Student: The target is the cyclin-dependent kinases regulatory subunit.

Its sequence is: MGEDEGSKQIYYSDKYFDEQYEYRHVTLPRELLKQVPKTHLMSEEEWRSLGVQQSLGWVHYMIHEPEPHILLFRRPLSKDEQK

The starting minibinder is: SAKLRRLRRMRRMYKRQLPQIAEVIEIMKGARDRQAAELARTGDPEVAGKVVRLQAFIVKWQRYHAEYAAEFVVTRAQVAAQEALEGVEPEDDQ

Co-folded model of the target and the binder:
């Protein structure tokens, strides 16, 4: 994970993979922390409303409760990504 | 009491989160090992960069785990101390 560069920028990690999924971490600026739900996984509409911009199919699949502004996403692999 | 309820909530949170953090670490380690095998096969410097960055993620998440494991120990002690102070029995699942 890179540094939290500037309080207003969203950081997108490199993707990483297992046999079934690709994964990505998205780090929100700390000032958005209060807007991140701690009690449910966000729908696409919810995380887009926070400013996250990524292609379709990404699922917020786990809450990192110690730092909830670090969002954990996964998406099923396509055959091309299973090299 | 409110203090005891808060401490017990924190203890439950750490107990739930620690295995989840460990799972993320294992997924990242598996991905790093696969990328390292690709690097060994191809020599691709772009893959080498990905291995380095993923390894840095693994180290950072291992630190999260260690930090929250230490906080879990402290919180368990705080719960026990507060239960003793208030004269209440421990919960069944600690």
């Amino acid at each position: 994970m890179g540094e939290d560069e500037g309080s207003k920028q969203i950081y997108y990690s490199d993707k990483y993979f297992d046999e079934q999924y690709e994964y990505r971490h998205v780090t929100l600026p700390r000032e958005l922390l209060k807007q991140v739900p701690k009690t449910h996984l966000m729908s696409e509409e919810e995380w887009r409303s926070l400013g996250v911009q990524q292609s379709l199919g990404w699922v917020h699949y786990m809450i990192h409760e110690p730092e909830p502004h670090i969002l954990l996403f996964r998406r099923p692999l396509s055959k091309d990504e299973q090299k | 009491s409110a203090k005891l309820r808060r401490l017990r909530r924190m203890r439950r949170m750490y107990k739930r989160q620690l295995p989840q953090i460990a799972e993320v670490i294992e997924i990242m380690k598996g991905a790093r090992d696969r990328q390292a095998a690709e690097l060994a096969r191809t020599g691709d410097p772009e893959v080498a960069g990905k291995v380095v960055r993923l390894q840095a993620f693994i180290v950072k998440w291992q630190r999260y785990h260690a930090e929250y494991a230490a906080e879990f120990v402290v919180t368990r002690a705080q719960v026990a101390a507060q239960e003793a102070l208030e004269g209440v029995e421990p919960e069944d699942d600690q």

All structures and changes in binding are computed predictions, not laboratory measurements.

What happens with Trp61→Tyr, in the binder's second helix?

Tutor: The modelled interaction gets stronger, and this variant becomes the running best. Tryptophan lies against the target's His25, His64 and Leu72. Tyrosine gives up Leu72 but keeps both histidines and adds a hydrogen bond to His25. A ring tipped with a hydroxyl seems well suited to this partly polar patch.

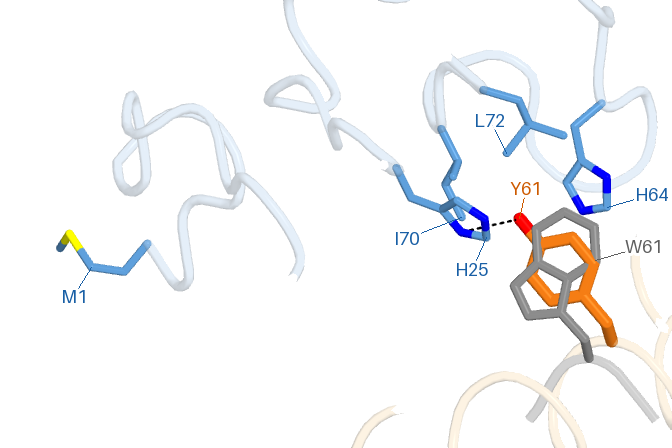
Trp61→Tyr, with the old side chain gray, the new one orange, and target residues including His25, His64 and Leu72 blue. Dashes in these pictures mark polar contacts in a single prediction; the text goes by what most predictions agree on, which may be fewer bonds.

Student: With Tyr61 in place, what about Arg53→Glu in the same helix?

Tutor: That is expected to reduce affinity sharply, so arginine stays. It forms a salt bridge with the target's Asp14. Glutamate hydrogen-bonds to the target's Tyr11 and the backbone of Asp14, but puts its negative charge beside that aspartate. Repulsion probably outweighs the new bonds.

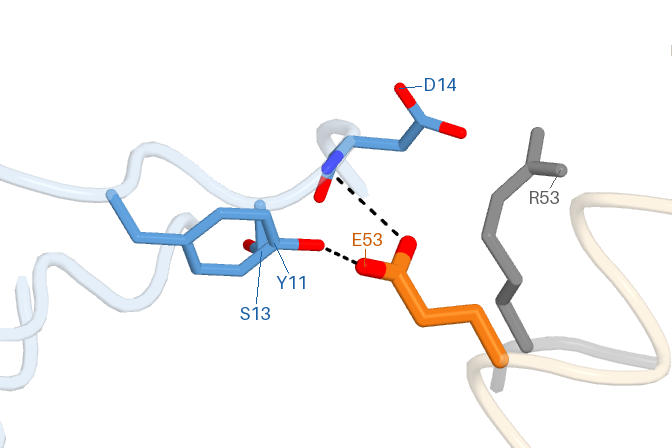
Arg53→Glu beside the target's Tyr11, Ser13 and Asp14.

Student: And Lys60→Tyr, further along that helix?

Tutor: The modelled interaction gets much weaker. Lysine only grazes the target's Glu67 and Ile70, whereas tyrosine rests on Glu67 and hydrogen-bonds to it. However, the binder's Gln17 loses its bonds to the target backbone at Ile63 and Glu65. Those losses, and removing a positive charge near a glutamate, may be responsible.

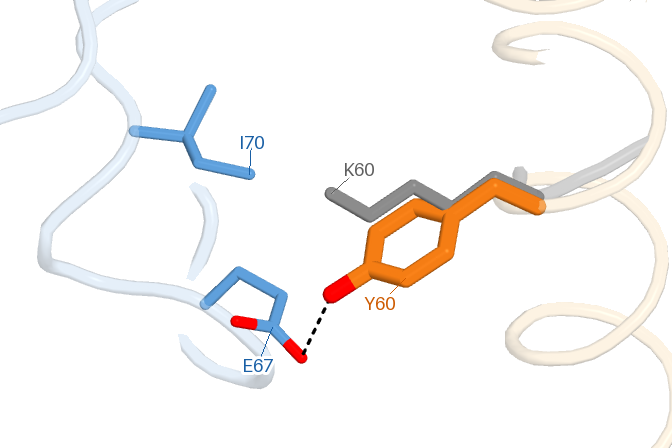
Lys60→Tyr with the target's Glu67 and Ile70.

Student: What does Tyr68→Phe do in the second helix?

Tutor: It is expected to enhance affinity, and Phe68 joins Tyr61 in the running best. Both rings lie against Glu65 and Pro66 in a target loop, so the contacts don't explain the gain. Possibly the hydroxyl, which has no bonding partner on the target, is costly to take out of water.

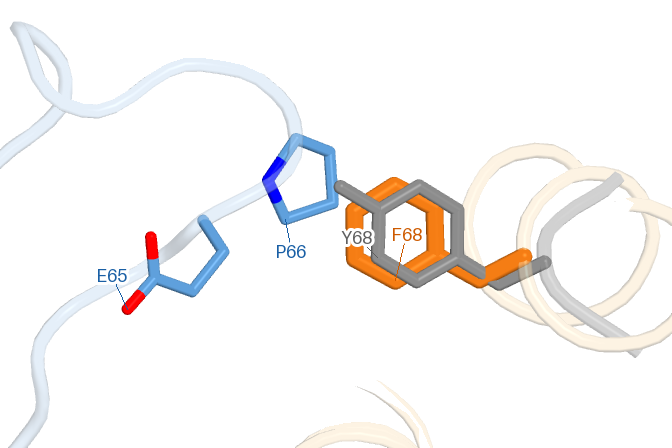
Tyr68→Phe next to the target's Glu65 and Pro66.

Student: How does Arg34→Leu fare, in the first helix?

Tutor: The modelled interaction weakens, so the change is dropped. Arginine hydrogen-bonds to the backbone of the target's Phe17, while leucine hardly reaches that residue. This target loop is acidic, and may favor a long, positive side chain over a shorter, hydrophobic one.

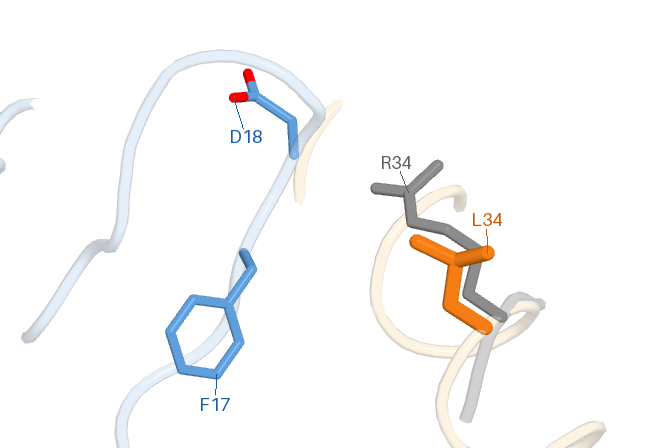
Arg34→Leu near the target's Phe17 and Asp18.

Student: What about Arg53→Tyr?

Tutor: Predicted affinity is about the same, and the running best keeps arginine. The salt bridge to the target's Asp14 goes, but tyrosine leans on that residue and hydrogen-bonds to its backbone and to the target's Tyr11. Either these contacts compensate, or the bridge contributes little.

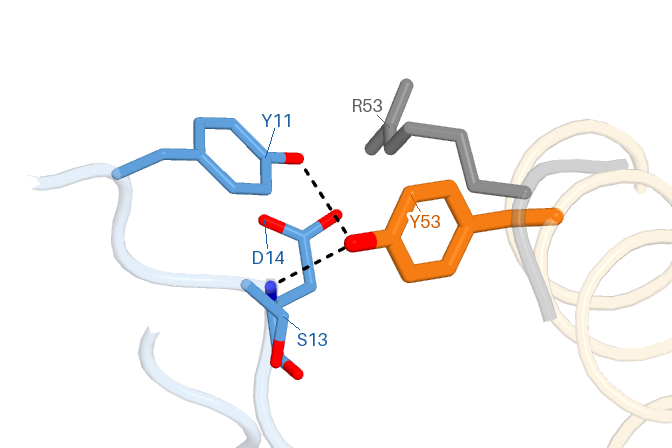
Arg53→Tyr with the target's Tyr11, Ser13 and Asp14.

Student: What follows from Ala31→Ile in the first helix?

Tutor: A large reduction in affinity is expected. Alanine touches the target's Tyr16, and isoleucine also reaches its Phe17, Asp18 and Tyr23. Further down the helix, though, the binder's Arg16 and Gln17 lose their hold on the target's Glu65. The bulky, branched side chain may shift the helix, gaining local contacts at the expense of distant ones.

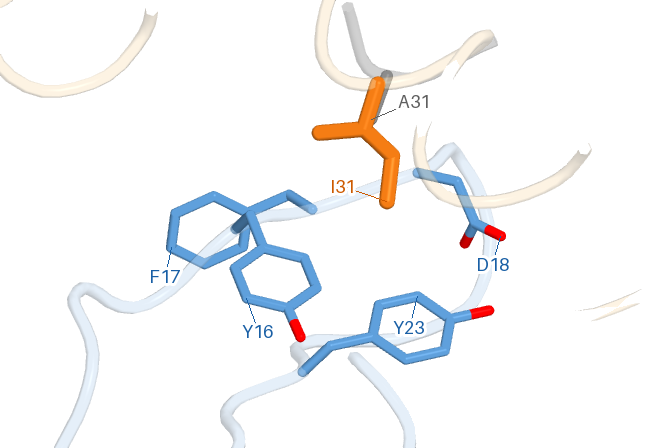
Ala31→Ile among the target's Tyr16, Phe17, Asp18 and Tyr23.

Student: And Arg53→Asn?

Tutor: The modelled interaction is essentially unchanged, so arginine remains. Asparagine merely brushes the target's Asp14, with nothing to replace the salt bridge. That suggests the bridge is dispensable, and that glutamate's problem at this position is its negative charge.

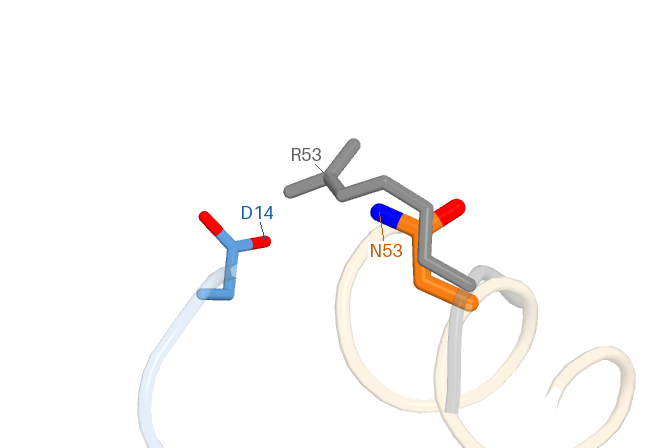
Arg53→Asn beside the target's Asp14.

Student: What if Tyr61→Ile and Phe68→Asp come together?

Tutor: The modelled interaction becomes far weaker. Isoleucine loses tyrosine's contacts with the target's His25 and His64, and only skims its Ile70. Aspartate keeps the target's Pro66 and hydrogen-bonds to His64, but no longer lies against Glu65. Losing either aromatic ring could hurt, as could adding a negative charge by an acidic loop; this variant cannot separate the effects.

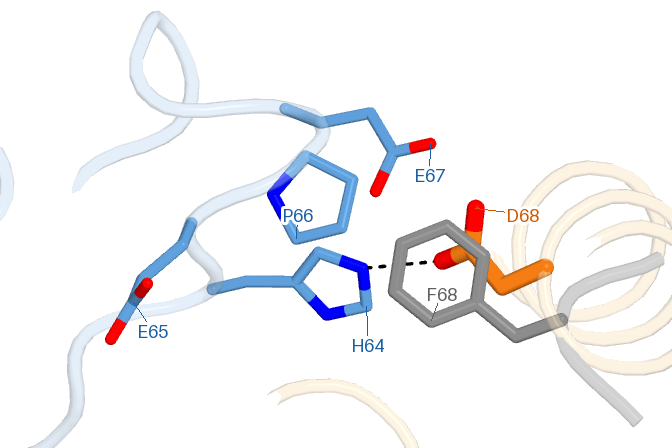
Phe68→Asp with the target's His64, Glu65, Pro66 and Glu67.

Student: How about Ile21→Thr in the first helix?

Tutor: It is expected to reduce affinity greatly. Isoleucine sits against the target's His64 and Pro66, while the smaller, more polar threonine makes no lasting contact. The binder's Tyr61 also loses its bond to the target's His25, so hydrophobic bulk here may help seat both helices.

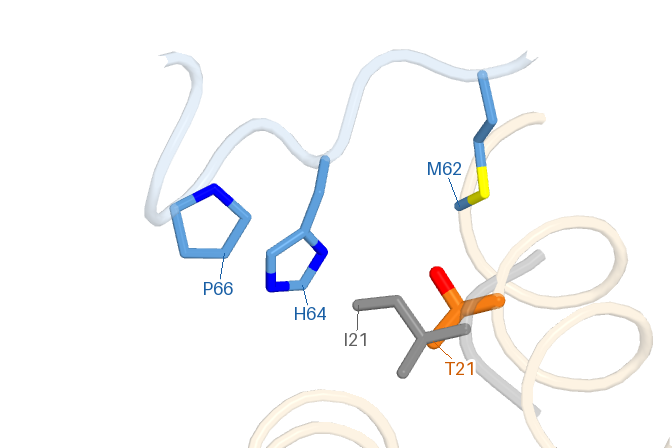
Ile21→Thr near the target's Met62, His64 and Pro66.

Student: What does Arg34→Lys do?

Tutor: Expected affinity holds about level, and arginine is retained. Lysine lacks the bond to the backbone of the target's Phe17 and only just reaches its Glu19. Since leucine also lacks that bond and fares worse, charge or polarity seems to matter more than the bond itself.

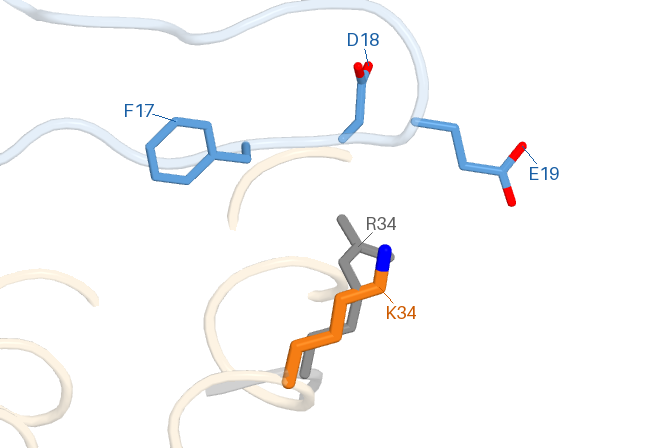
Arg34→Lys alongside the target's Phe17, Asp18 and Glu19.

Student: And Val47→Ile in the second helix, paired with Asp93→Glu in the binder's tail?

Tutor: The modelled interaction stays much the same, and neither change is kept. Neither position has a stable contact with the target before or after, so these conservative swaps presumably have little to act on.

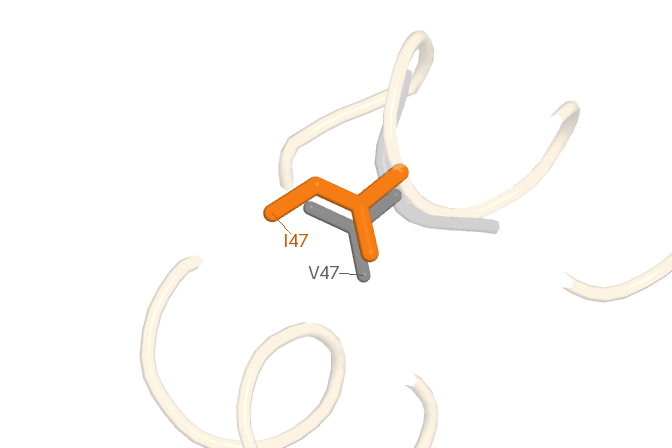
Val47→Ile, with no target residue close enough to be drawn.

Student: What happens with Met28→Lys in the first helix?

Tutor: Affinity is expected to fall steeply. Methionine rests against the target's Tyr16. With lysine, the binder cannot be placed reliably on the target, so there are no new contacts to interpret. One plausible cause is the cost of burying a charge where a nonpolar side chain meets an aromatic ring.

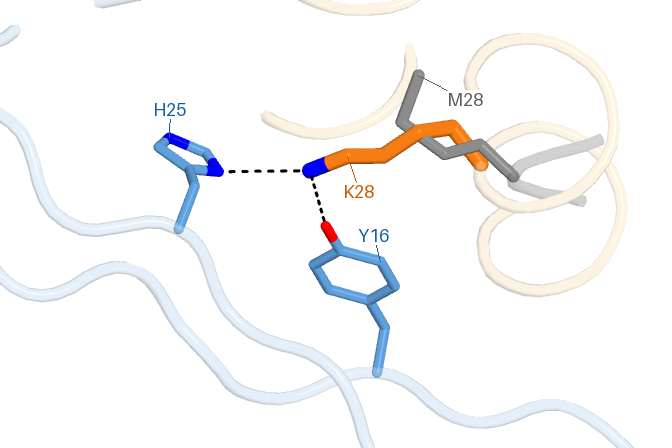
Met28→Lys with the target's Tyr16 and His25.

Student: What about Met28→Leu together with Tyr61→Trp?

Tutor: The modelled interaction is much weaker. Leucine still touches the target's Tyr16. Tryptophan keeps the target's His64 and picks up Leu72, but loses both the packing and the hydrogen bond at His25. The earlier comparison at binder position 61 suggests tryptophan accounts for some of the drop, while leucine's share is unknown.

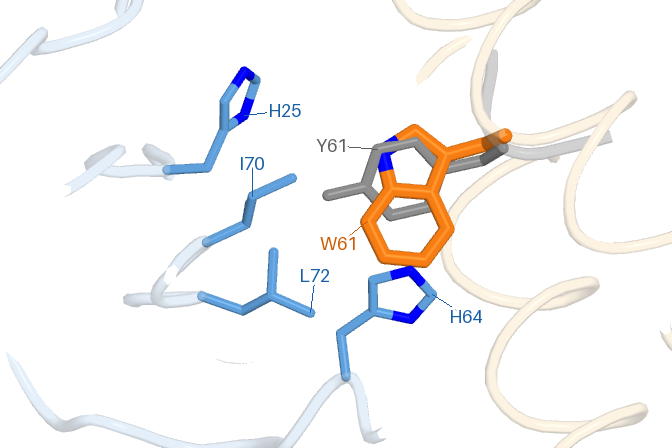
Tyr61→Trp among the target's His25, His64, Ile70 and Leu72.

Student: How does Phe68→Val compare with the running best?

Tutor: It is expected to reduce affinity substantially. Phenylalanine covers the target's Glu65 and Pro66, whereas valine holds on to neither. The salt bridge from the binder's Arg16 to the target's Glu65 also disappears. Being hydrophobic appears insufficient here without the ring's reach and flat surface.

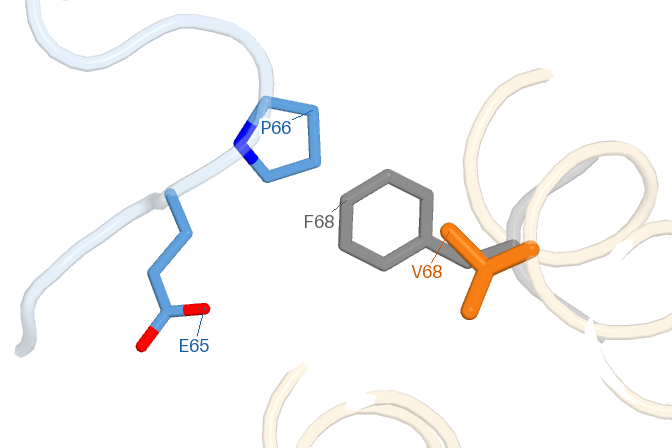
Phe68→Val beside the target's Glu65 and Pro66.

Student: And Tyr64→Phe, one helical turn away?

Tutor: The modelled interaction gets far weaker. The ring still meets the target's His64, Pro66 and Glu67, but the hydrogen bond to Glu67 is gone, as is the one from the binder's Tyr61 to the target's His25. This hydroxyl has a partner on the target, which probably explains why the same swap turns out so differently at binder position 68.

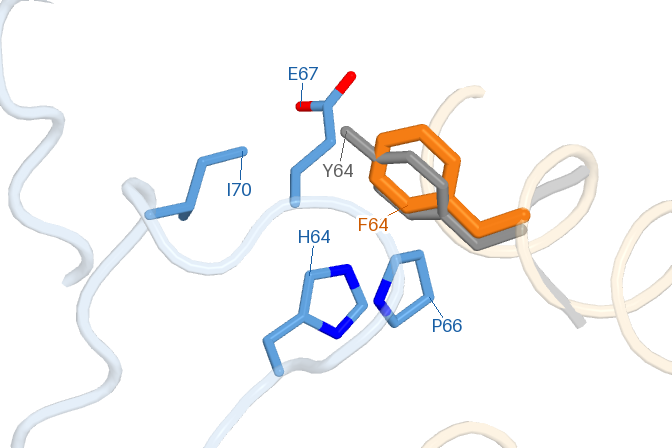
Tyr64→Phe with the target's His64, Pro66, Glu67 and Ile70.

Student: What comes of Arg16→Lys in the first helix plus Lys50→Glu in the second?

Tutor: Together they are expected to reduce affinity, so the running best stands. Arginine's salt bridge with the target's Glu65 is lost, and the lysine replacing it finds no steady partner. Binder position 50 stays at the fringe of the target's Asp14, but now carries a like charge. Either change could be responsible.

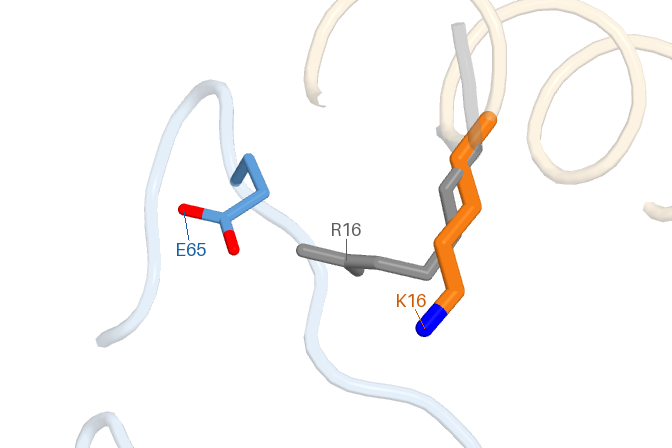
Arg16→Lys near the target's Glu65.

Student: What about Ala31→Ser in the first helix with Phe57→Met in the second?

Tutor: The modelled interaction gets stronger, and both changes enter the running best. Serine keeps alanine's contact with the target's Tyr16, and also touches Phe17 and hydrogen-bonds to its backbone. Methionine retains phenylalanine's contacts with the target's Ser13 and His25, and adds Tyr16. Serine may offer a bond without isoleucine's bulk, and flexible methionine may fit the surface more closely, but neither can be credited alone.

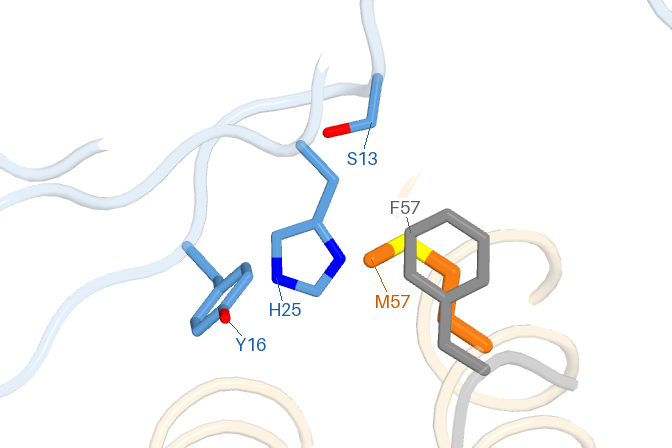
Phe57→Met beside the target's Ser13, Tyr16 and His25.

Student: From there, what does Met57→Lys do?

Tutor: Predicted affinity hardly moves, so methionine stays. Lysine trades packing against the target's Ser13, Tyr16 and His25 for a hydrogen bond to Ser13. The polar contact may offset the lost packing, or this position may simply be tolerant.

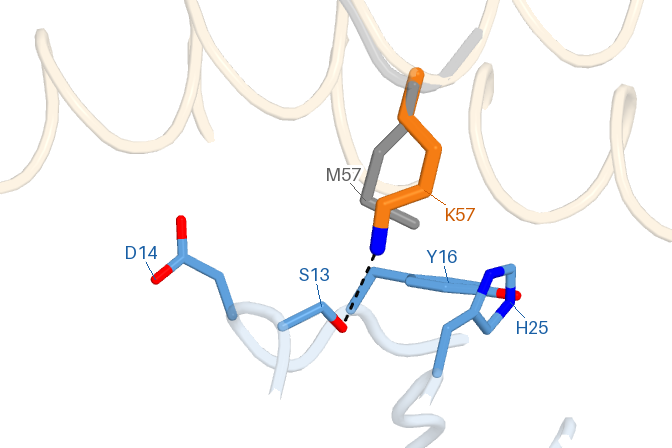
Met57→Lys with the target's Ser13, Asp14, Tyr16 and His25.

Student: Which design is best overall?

Tutor: The one carrying Ala31→Ser, Phe57→Met, Trp61→Tyr and Tyr68→Phe. Its modelled interaction is far stronger than the starting design's, and its interface is predicted with confidence.

Its sequence is: SAKLRRLRRMRRMYKRQLPQIAEVIEIMKGSRDRQAAELARTGDPEVAGKVVRLQAMIVKYQRYHAEFAAEFVVTRAQVAAQEALEGVEPEDDQ

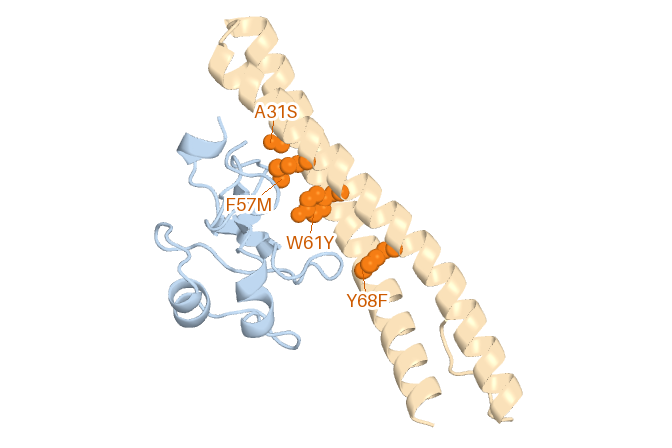
The whole final complex, with the target pale blue, the binder pale orange, and side chains that differ from the start as orange spheres.

Student: So what does this target want from a binder?

Tutor: Around the target's His25 and its loop from Met62 to Glu67, the predictions favor aromatic and hydrophobic side chains with well-placed hydrogen bonds. On the binder, that means Tyr61 and Tyr64, whose hydroxyls have partners, a plain ring at Phe68, and hydrophobic bulk at Ile21. The binder's Arg16 and Gln17 add a salt bridge and backbone bonds, though neither is changed on its own.

Around the target's Tyr16, they favor the binder's nonpolar Met28 and a small residue at position 31, with Ser31 and Met57 the best pairing seen. Binder position 34 accepts arginine or lysine, 53 accepts arginine, tyrosine or asparagine, and 57 tolerates lysine.

The predictions argue against a negative charge beside the target's Asp14. On the binder, they also disfavor lysine at 28, branched bulk at 31, leucine at 34, tyrosine at 60, removing the hydroxyl at 64, and small side chains at 21 or 68.